Scientist: The target is a DUF5753 domain-containing protein from Thermomonosporaceae: MGSLRPMKDRMRRRLLRWRTRWGRATAVRHLDLLATAAQAKGYRCVKLYRTEEYPHWLPMLWVFAFGPEHHVRVAVRVRATPGGTWAYYDAARGRFGYLAPCGDVTHAIGQVDALLKHRMFPSTW

The starting binder is an antibody Fv: VH: QVQLVQSGAEVKKPGASVKVSCKASGYTFTTYFINWMRQAPGQGLEWMGWILDEGGIIKYADKFQGRVTFTLDTSISTAYMELSRLRSDDTAVYYCARSGPSDPFVIAYWGQGTLVTVSS VL: DVVMTQSPLSLPVTLGQPASISCRSSQSLVHSNGFNYLHWYLQKPGQSPQLLIYKDRPRVSGVPDRFSGSGSGTDFTLKISRVEAEDVGVYYCMQSKELPYTFGQGTKLEIK

Predicted complex (target, then binder):
Amino acid sequence: MGSLRPMKDRMRRRLLRWRTRWGRATAVRHLDLLATAAQAKGYRCVKLYRTEEYPHWLPMLWVFAFGPEHHVRVAVRVRATPGGTWAYYDAARGRFGYLAPCGDVTHAIGQVDALLKHRMFPSTW
Amino acid sequence: QVQLVQSGAEVKKPGASVKVSCKASGYTFTTYFINWMRQAPGQGLEWMGWILDEGGIIKYADKFQGRVTFTLDTSISTAYMELSRLRSDDTAVYYCARSGPSDPFVIAYWGQGTLVTVSS
Amino acid sequence: DVVMTQSPLSLPVTLGQPASISCRSSQSLVHSNGFNYLHWYLQKPGQSPQLLIYKDRPRVSGVPDRFSGSGSGTDFTLKISRVEAEDVGVYYCMQSKELPYTFGQGTKLEIK
């Protein structure tokens, strides 16, 4: 029954992509929660929620850190996950960029904070 | 050093479009915003929006949404602003400006400006 | 939109005397990162605007120390301790805390 498993997996991935595309209001809500947490840590954000602001259909949040001579950012997106749930992802890594489940903003901002620190100070990793 | 050189003055009729170029030099990083501003004769400054070189990501001020288009040609380090359906109250000097190195929310380096005159 | 209100709009000053320009915003410009996203520009006659002071207080390299910024939240002041002839022009405050970015009306500084 190996031929049935690849077909079920492909259909599951397609369903998750459709849920993500149709879940813009949910994604925006979760990105706003993360933006509030990021701002509480002193990071500045850009909300790219409208289609004319970003060439992809999916809403995105940029979170910035400033150094003395440069700045870095993390781009965060929300995707549907199995079980009717949602998660935060590093947009640069696509489906491999899992950060934290939506509903756990404390964990999500911790992951974003770690990425920003790594990008600002890569020689310390 | 960062330098922004804009295209020359233009005279247009109402209903036409204008495209202003902004050639950048002295860039060391690709993550800087290019902002567009305008200044009507004898008036103050008005922000029109920004574009980020990386990914072509754009914010327009709502006032200009639907009439303004920002584009980039990264092969020649040039930004463009096109304003359509021109009216006489679009007569202004148009500026491009780049963000500062450490904080992209600071507008630091300005082009020399481009006068666009819209008259019958 | 955040409204930026400058006063005075016209500022005649005797050479060597102090000058003070006020800027008031309709919303707080303080970010949780500790900075006020309020900037000061000078547009000399026939020139582009040039950044003098950013995020309320730091001066751009090369700007004389007779220029200083101060303020809190919604009320900001640019001070020139001793006005010189080269200081003539229109001064703008500008906020970049919220989109759209907005400018004050400008303050024209002239020598009496």
């Amino acid at each position: 029954m190996g031929s049935l498993r690849p077909m079920k997996d492909r259909m599951r991935r397609r369903l998750l992509r459709w849920r993500t595309r149709w879940g813009r209001a949910t994604a925006v809500r979760h990105l706003d929660l993360l933006a509030t947490a990021a701002q509480a840590k002193g990071y500045r954000c850009v909300k790219l929620y409208r289609t004319e602001e970003y060439p992809h259909w999916l809403p995105m949040l940029w979170v910035f850190a400033f150094g003395p001579e440069h700045h870095v950012r993390v781009a965060v997106r929300v995707r549907a996950t199995p079980g009717g749930t949602w998660a935060y992802y590093d947009a640069a890594r696509g489906r491999f960029g899992y950060l934290a489940p939506c509903g756990d903003v404390t964990h999500a901002i911790g992951q974003v904070d770690a990425l920003l620190k790594h990008r600002m100070f890569p020689s310390t990793w | 050093q960062v330098q922004l050189v804009q295209s020359g003055a233009e005279v247009k009729k109402p209903g036409a479009s204008v495209k202003v170029s902004c050639k950048a030099s002295g860039y060391t990083f690709t993550t800087y915003f290019i902002n567009w501003m305008r200044q009507a004769p004898g008036q103050g400054l008005e922000w029109m929006g920004w574009i980020l070189d990386e990914g072509g990501i754009i914010k327009y001020a709502d006032k200009f949404q639907g009439r303004v288009t920002f584009t980039l040609d990264t092969s020649i380090s040039t930004a463009y602003m096109e304003l359509s359906r021109l009216r006489s109250d679009d007569t202004a000097v148009y500026y491009c400006a780049r963000s500062g190195p450490s904080d992209p929310f600071v507008i630091a380096y300005w082009g020399q400006g481009t006068l666009v005159t819209v008259s019958s | 939109d955040v409204v930026m209100t400058q006063s005075p709009l016209s500022l005649p000053v005797t050479l060597g005397q102090p000058a003070s320009i006020s800027c008031r915003s309709s919303q707080s410009l303080v970010h949780s990162n500790g900075f006020n996203y309020l900037h000061w520009y000078l547009q000399k006659p026939g020139q582009s605007p040039q950044l003098l002071i950013y995020k309320d207080r730091p001066r751009v390299s090369g700007v004389p120390d007779r220029f200083s910024g101060s303020g809190s939240g919604t009320d900001f002041t640019l001070k020139i301790s001793r006005v010189e002839a080269e200081d003539v022009g229109v001064y703008y405050c500008m906020q970049s805390k919220e989109l759209p970015y907005t400018f004050g009306q400008g303050t024209k500084l002239e020598i009496k």

How does it sit?

Colleague: H: and L: mark its heavy and light chains, each numbered sequentially; unprefixed residues are the target's. The heavy loops cover strands bearing Val46, Trp62, Phe64 and Phe66, while the light loops gather around Arg44. Every structure and binding outcome here is computed, not measured.

Scientist: In CDR-H2, H:Ile57 rests against Leu48, Tyr54 and Trp62. Does the H:Ile57Pro mutant hold the target as well as before?

Colleague: It is predicted to hold even better, and becomes the running best. Proline keeps those neighbours, and H:Tyr32 now meets His71. Its rigid ring may steady the loop.

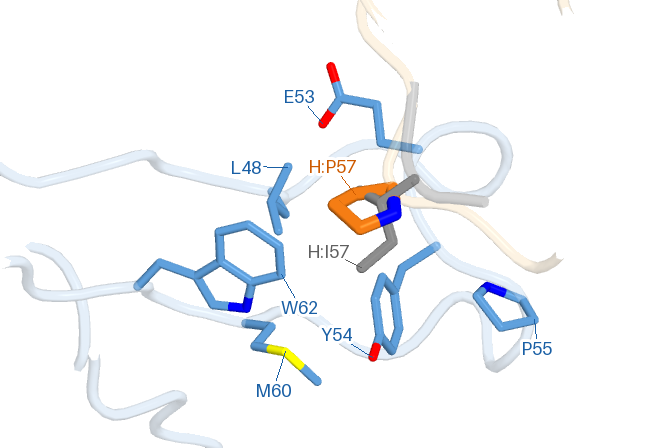
H:Ile57Pro near Leu48, Tyr54 and Trp62, with the old side chain gray, the new orange and target residues blue. In every panel, a dashed line is a polar contact in that particular model; the text follows the consensus of the predictions, so the two can differ.

Scientist: Nearby, H:Leu52 touches Trp62. What would you anticipate from H:Leu52Phe?

Colleague: A predicted improvement, which carries forward. Phenylalanine reaches Arg73 as well as Trp62, and its aromatic face probably suits both the positive charge and the indole.

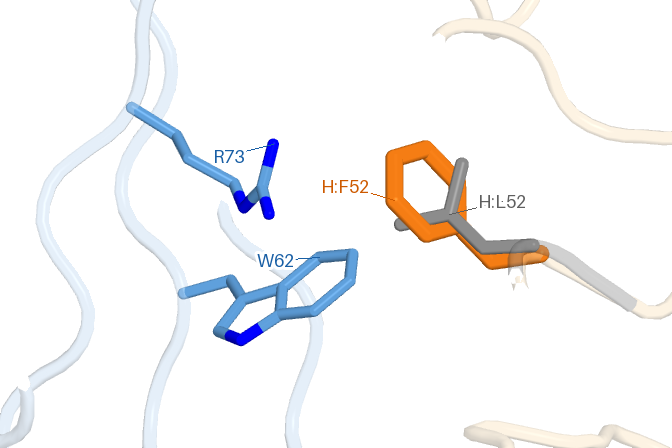
H:Leu52Phe beside Trp62 and Arg73.

Scientist: In CDR-L1, L:His31 lies against Arg44. Is L:His31Phe harmful or helpful?

Colleague: Roughly neutral in the prediction, so it is not kept. Phenylalanine also touches Gln39 and Tyr43, but the wider contact brings no evident gain.

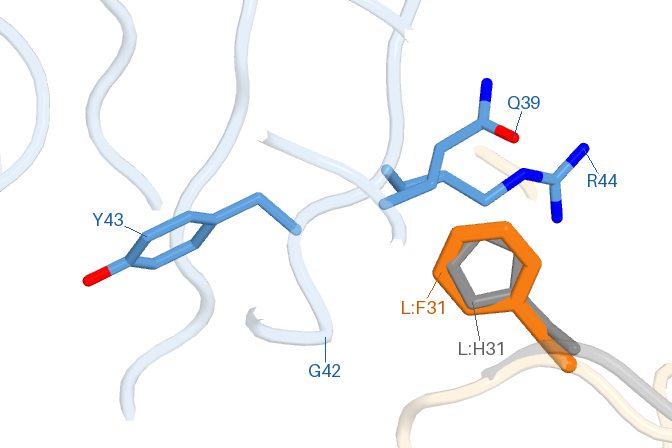
L:His31Phe with Gln39, Tyr43 and Arg44.

Scientist: H:Tyr32 in CDR-H1 touches His71, L:His31 touches Arg44, and the backbone of L:Lys97 in CDR-L3 hydrogen-bonds to Arg44. Is H:Tyr32Ser + L:His31Phe + L:Lys97Leu worth synthesizing for tighter binding?

Colleague: Likely so: predicted binding improves, and all three join the running best. H:Ser32 has no stable contact, L:Phe31 spans Gln39, Gly42, Tyr43 and Arg44, and L:Leu97 keeps the backbone bond. L:Ser32 gains a bond to Gly42's backbone. The light loops may fit better, though no single mutation can take the credit.

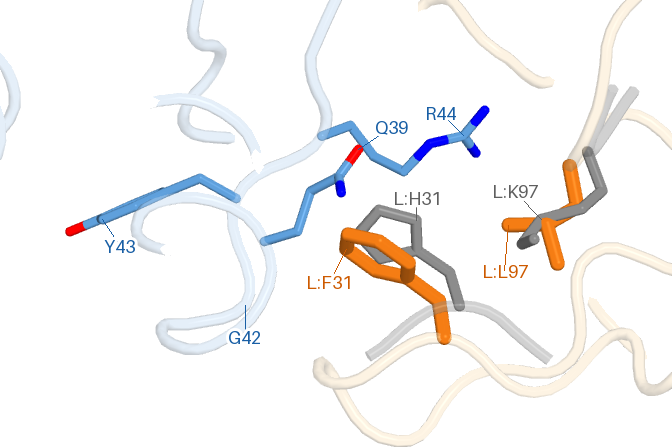
L:His31Phe + L:Lys97Leu with Gln39, Gly42, Tyr43 and Arg44.

Scientist: L:Ser32 now hydrogen-bonds to the backbones of Gln39 and Gly42. Does L:Ser32Lys still hold on as well?

Colleague: Just as well, by prediction, and serine stays. Lysine loses those bonds but leans on Gln39, which may compensate.

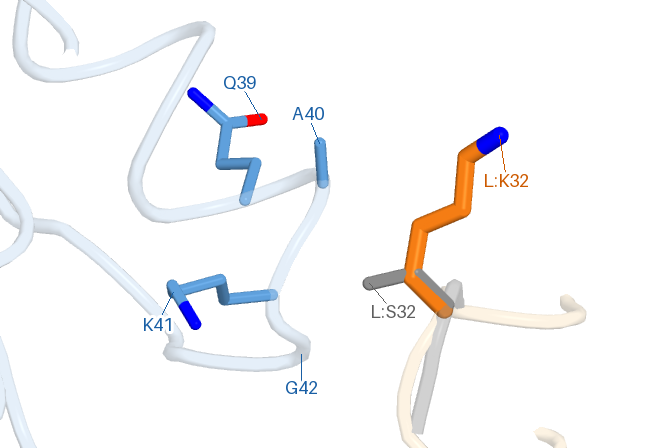
L:Ser32Lys beside Gln39 through Gly42.

Scientist: L:Phe31 covers Gln39, Gly42, Tyr43 and Arg44. What do you expect from L:Phe31Asn?

Colleague: A decline in computed binding, so phenylalanine stays. Asparagine touches only Arg44. Since histidine and phenylalanine fare alike, this patch seems to favor a flat ring over a small amide.

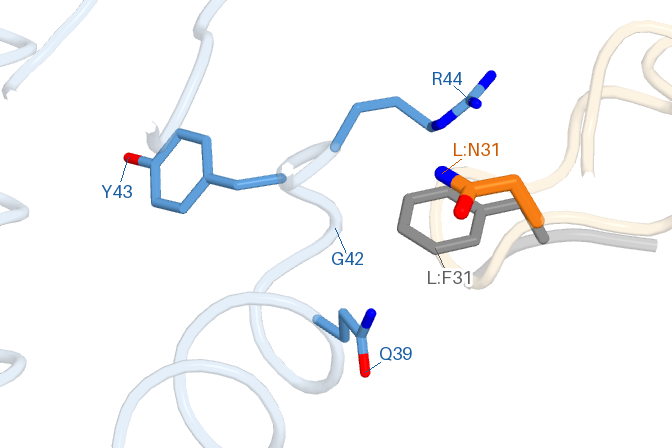
L:Phe31Asn with Gln39, Gly42, Tyr43 and Arg44.

Scientist: In the same loop, L:Asn33 sits against Gly42. Does L:Asn33Gly help or harm the complex?

Colleague: It is predicted to be very harmful, and is dropped. The binder shifts, leaving glycine just grazing Ala92. H:Phe33 loses Trp62, and L:Ser32 loses its Gly42 bond. Glycine may loosen a loop that helps position the whole Fv.

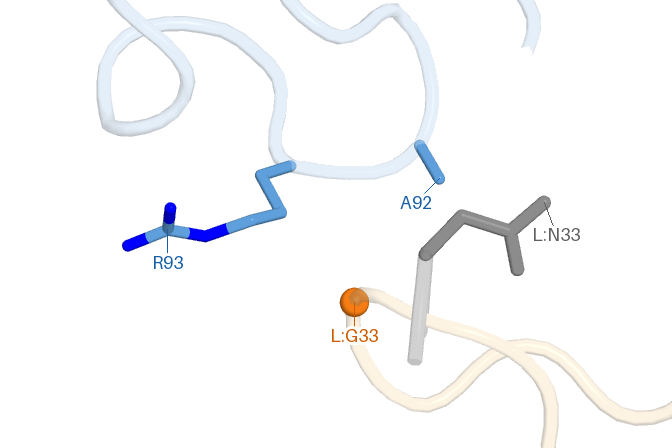
L:Asn33Gly near Ala92 and Arg93, with the old binder laid onto the new pose.

Scientist: In CDR-H3, the backbone of H:Pro101 hydrogen-bonds to His71. How does H:Pro101Ser affect the favorability of binding?

Colleague: It is essentially unaffected in the model, so proline remains. Serine bonds with His71 and Glu69's backbone, and H:Ser102 now touches Glu69. Added flexibility may offset the new bonds.

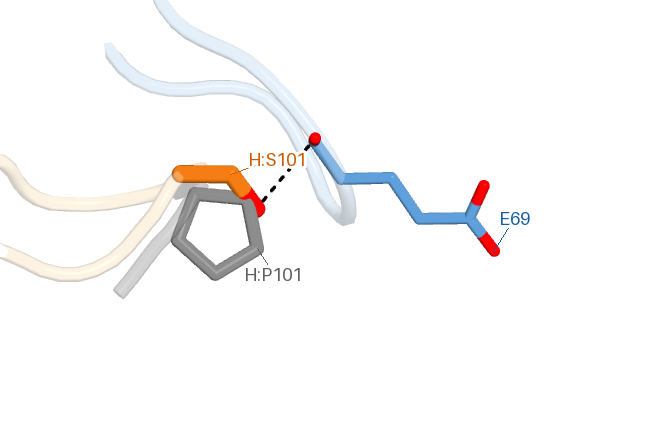
H:Pro101Ser beside Glu69.

Scientist: Back at L:Ser32, with its bonds to Gln39 and Gly42, does L:Ser32Ala hold the target as well?

Colleague: Yes, about equally in the prediction, and it is not adopted. Alanine rests on Ala40 instead, suggesting that the hydroxyl's bonds are dispensable.

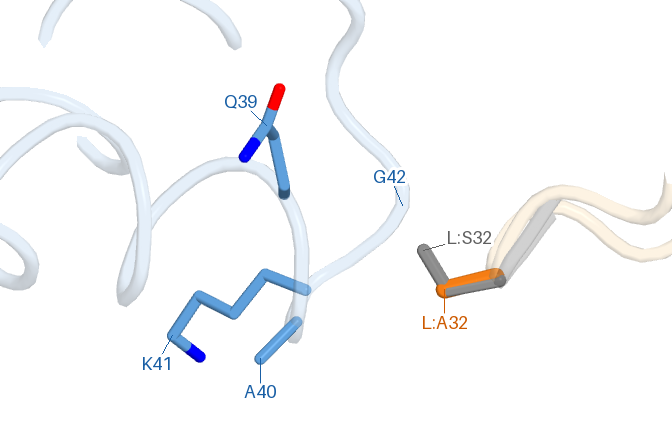
L:Ser32Ala beside Gln39, Ala40 and Gly42.

Scientist: H:Ile58 in CDR-H2 shares a backbone-to-backbone hydrogen bond with Glu53. What would H:Ile58Leu do?

Colleague: Essentially no change is predicted, so isoleucine stays. Leucine keeps the bond and adds contact with Glu53. The main chain probably matters most here.

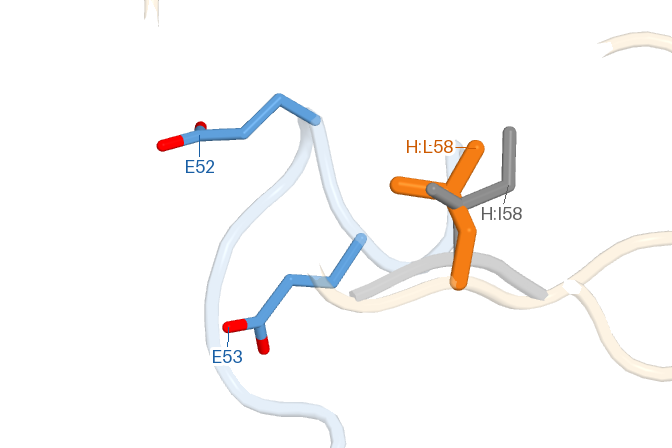
H:Ile58Leu near Glu52 and Glu53.

Scientist: H:Ser102 in CDR-H3 bonds to Gly67's backbone, while in CDR-L1 L:Asn33 touches Gly42 and L:Tyr37 touches Arg44. Is H:Ser102Asn + L:Asn33Gly + L:Tyr37Glu helpful or harmful?

Colleague: Harmful, as modelled, and it is set aside. H:Asn102 bonds to Pro68's backbone and touches Glu69 and His70, L:Glu37 forms a salt bridge with Arg44, and H:Thr31 gains a bond to His71. But L:Gly33 has no lasting contact, and L:Ser32 loses its Gly42 bond. Glycine is the likely liability, given its effect alone.

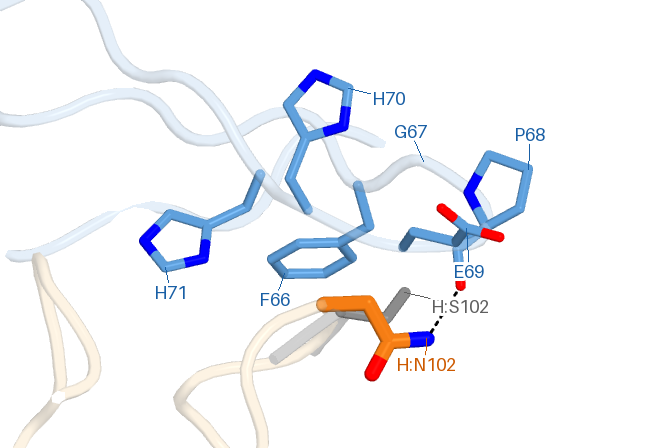
H:Ser102Asn alongside Phe66 through His71.

Scientist: H:Ile58 bonds to Glu53, H:Ser102 to Gly67, and L:Ser32 to Gln39 and Gly42. Is H:Ile58Thr + H:Ser102Asn + L:Ser32Ala worth making for tighter binding?

Colleague: Probably not; predicted binding looks unchanged, and the running best stands. Threonine keeps the backbone bond, asparagine touches Glu69, and alanine touches Ala40. These positions seem tolerant, although opposing effects could cancel.

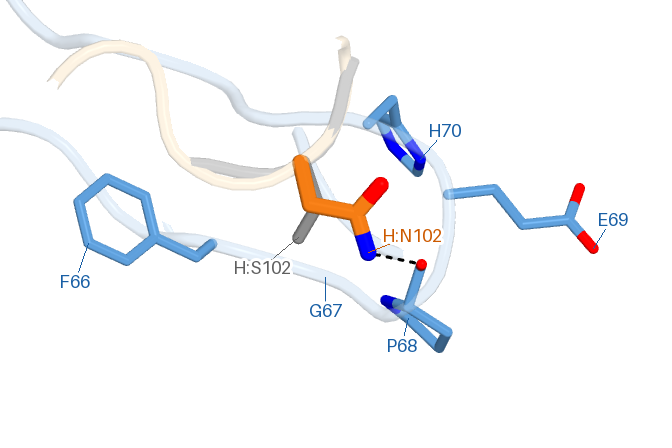
H:Ser102Asn alongside Phe66 through His70.

Scientist: Return to L:Phe31, spread over Gln39, Gly42, Tyr43 and Arg44. How does L:Phe31Lys change the favorability of binding?

Colleague: It goes down in the model, so phenylalanine stays. Lysine finds no stable partner, and L:Tyr37 loses Arg44. Losing the ring and bringing a positive charge near arginine may both hurt.

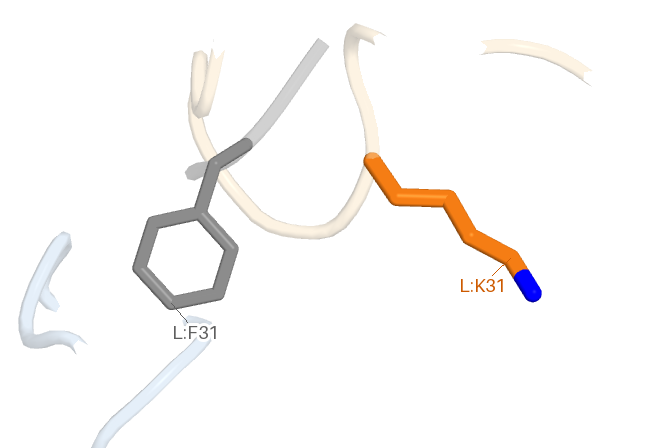
L:Phe31Lys, with the old binder laid onto the new pose and no target residue near enough to draw.

Scientist: In CDR-L3, L:Ser96 hydrogen-bonds to Arg44 through its backbone. Does the L:Ser96Trp mutant hold on as well?

Colleague: No, it is predicted to hold far less well, and is discarded. That bond survives and H:Thr31 gains one to His71, but L:Leu97 loses its Arg44 bond and L:Asn33 leaves Gly42. The bulky indole probably displaces the neighbouring loops.

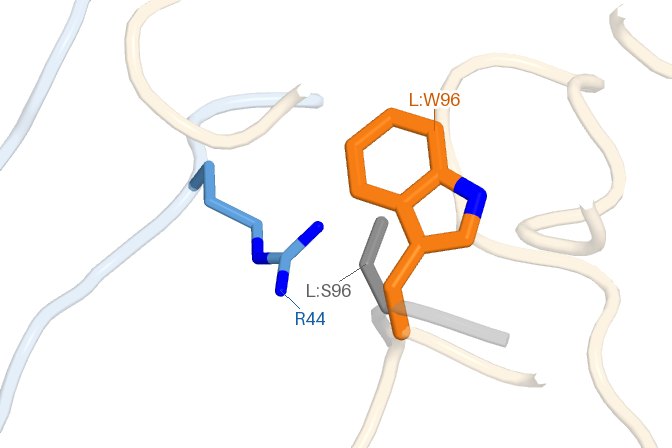
L:Ser96Trp beside Arg44.

Scientist: In CDR-H1, H:Phe29 has no regular target contact and H:Thr31's backbone bonds to His71. H:Phe105 in CDR-H3 nestles among Arg44, Val46, Phe64 and Phe66. What do you anticipate from H:Phe29Leu + H:Thr31Gly + H:Phe105Val?

Colleague: A large predicted decline, so none is kept. The mutant cannot be placed reliably, leaving its contacts unknown. Valine may underfill the ring's site, but the CDR-H1 mutations could also contribute.

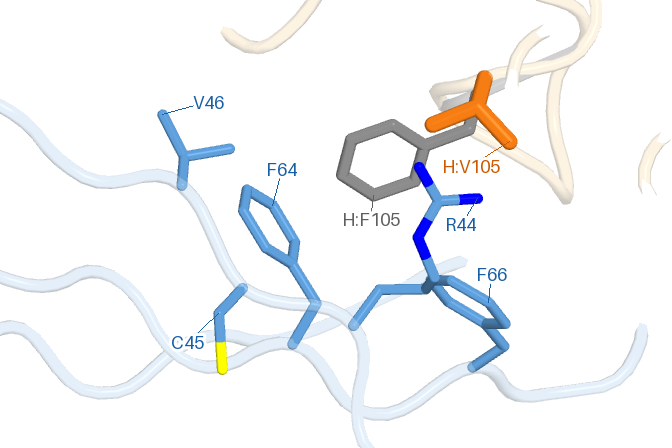
H:Phe105Val laid onto the earlier pose, near Arg44, Val46, Phe64 and Phe66.

Scientist: H:Phe105 occupies that same patch, H:Pro101 bonds to His71, and L:Ser32 bonds to Gln39 and Gly42. Does H:Pro101Ala + H:Phe105Tyr + L:Ser32Thr harm or help?

Colleague: It is computed to be very harmful, and is dropped. Again no trustworthy placement emerges. The other two positions tolerate single substitutions, so I suspect tyrosine's hydroxyl in a largely nonpolar site, but nothing isolates it.

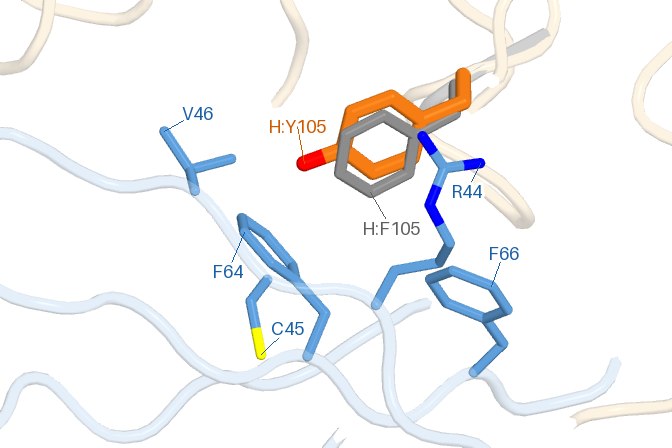
H:Phe105Tyr laid onto the earlier pose, near Arg44, Val46, Phe64 and Phe66.

Scientist: H:Phe29 lacks a stable target partner, while the backbones of H:Pro101 and L:Leu97 bond to His71 and Arg44 respectively. How does H:Phe29Glu + H:Pro101Ala + L:Leu97Thr affect favorability?

Colleague: It falls sharply in the prediction, and the running best stands. Both backbone bonds persist, glutamate stays off the target, and L:Ser32 loses its Gly42 bond. Those contacts hardly explain the fall. Perhaps a charge replacing a normally buried phenylalanine disturbs CDR-H1.

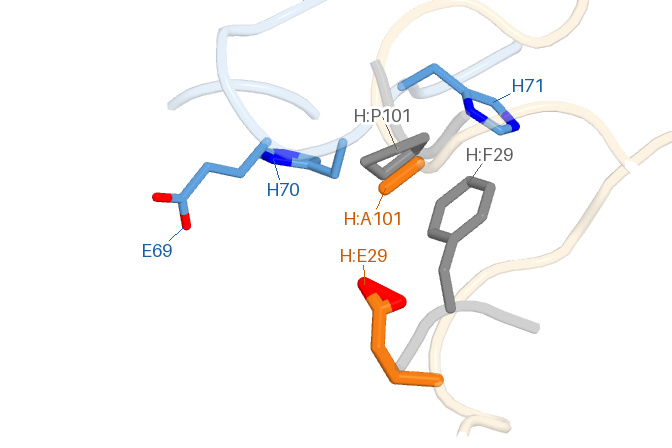
H:Pro101Ala + H:Phe29Glu, with Glu69, His70 and His71.

Scientist: Which design is best overall?

Colleague: The one carrying H:Tyr32Ser + H:Leu52Phe + H:Ile57Pro + L:His31Phe + L:Lys97Leu. It has a confidently modelled interface and is predicted to bind far better than the start: VH: QVQLVQSGAEVKKPGASVKVSCKASGYTFTTSFINWMRQAPGQGLEWMGWIFDEGGPIKYADKFQGRVTFTLDTSISTAYMELSRLRSDDTAVYYCARSGPSDPFVIAYWGQGTLVTVSS VL: DVVMTQSPLSLPVTLGQPASISCRSSQSLVFSNGFNYLHWYLQKPGQSPQLLIYKDRPRVSGVPDRFSGSGSGTDFTLKISRVEAEDVGVYYCMQSLELPYTFGQGTKLEIK

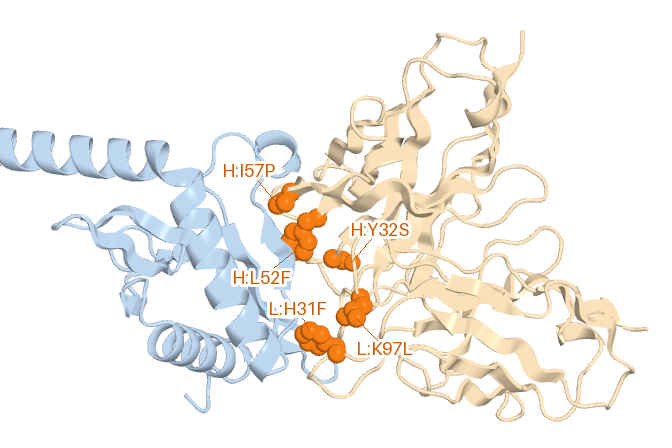
The final complex, with the target pale blue, the binder pale orange and side chains differing from the start as orange spheres.

Scientist: So what does this target want from a binder?

Colleague: The predictions favor nonpolar rings over its strands: H:Phe52 against Trp62 and Arg73, H:Pro57 against Leu48, Tyr54 and Trp62, and probably H:Phe105 among Val46, Phe64 and Phe66. H:Phe33, H:Trp50 and the salt bridges from H:Glu54 to Arg73 and H:Lys59 to Glu53 complete that face, though no mutant tests them.

Around Arg44, they favor a ring such as L:Phe31, asparagine at L:33, and backbone bonds from L:96 and L:97, with a small side chain at L:96. There is latitude at L:32 and H:58, and extra contacts alone promise no gain. The predictions argue against glycine at L:33, tryptophan at L:96, and asparagine or lysine at L:31. Less certainly, since the evidence comes only from combined mutations, they also favor leaving H:Phe29 and H:Phe105 alone.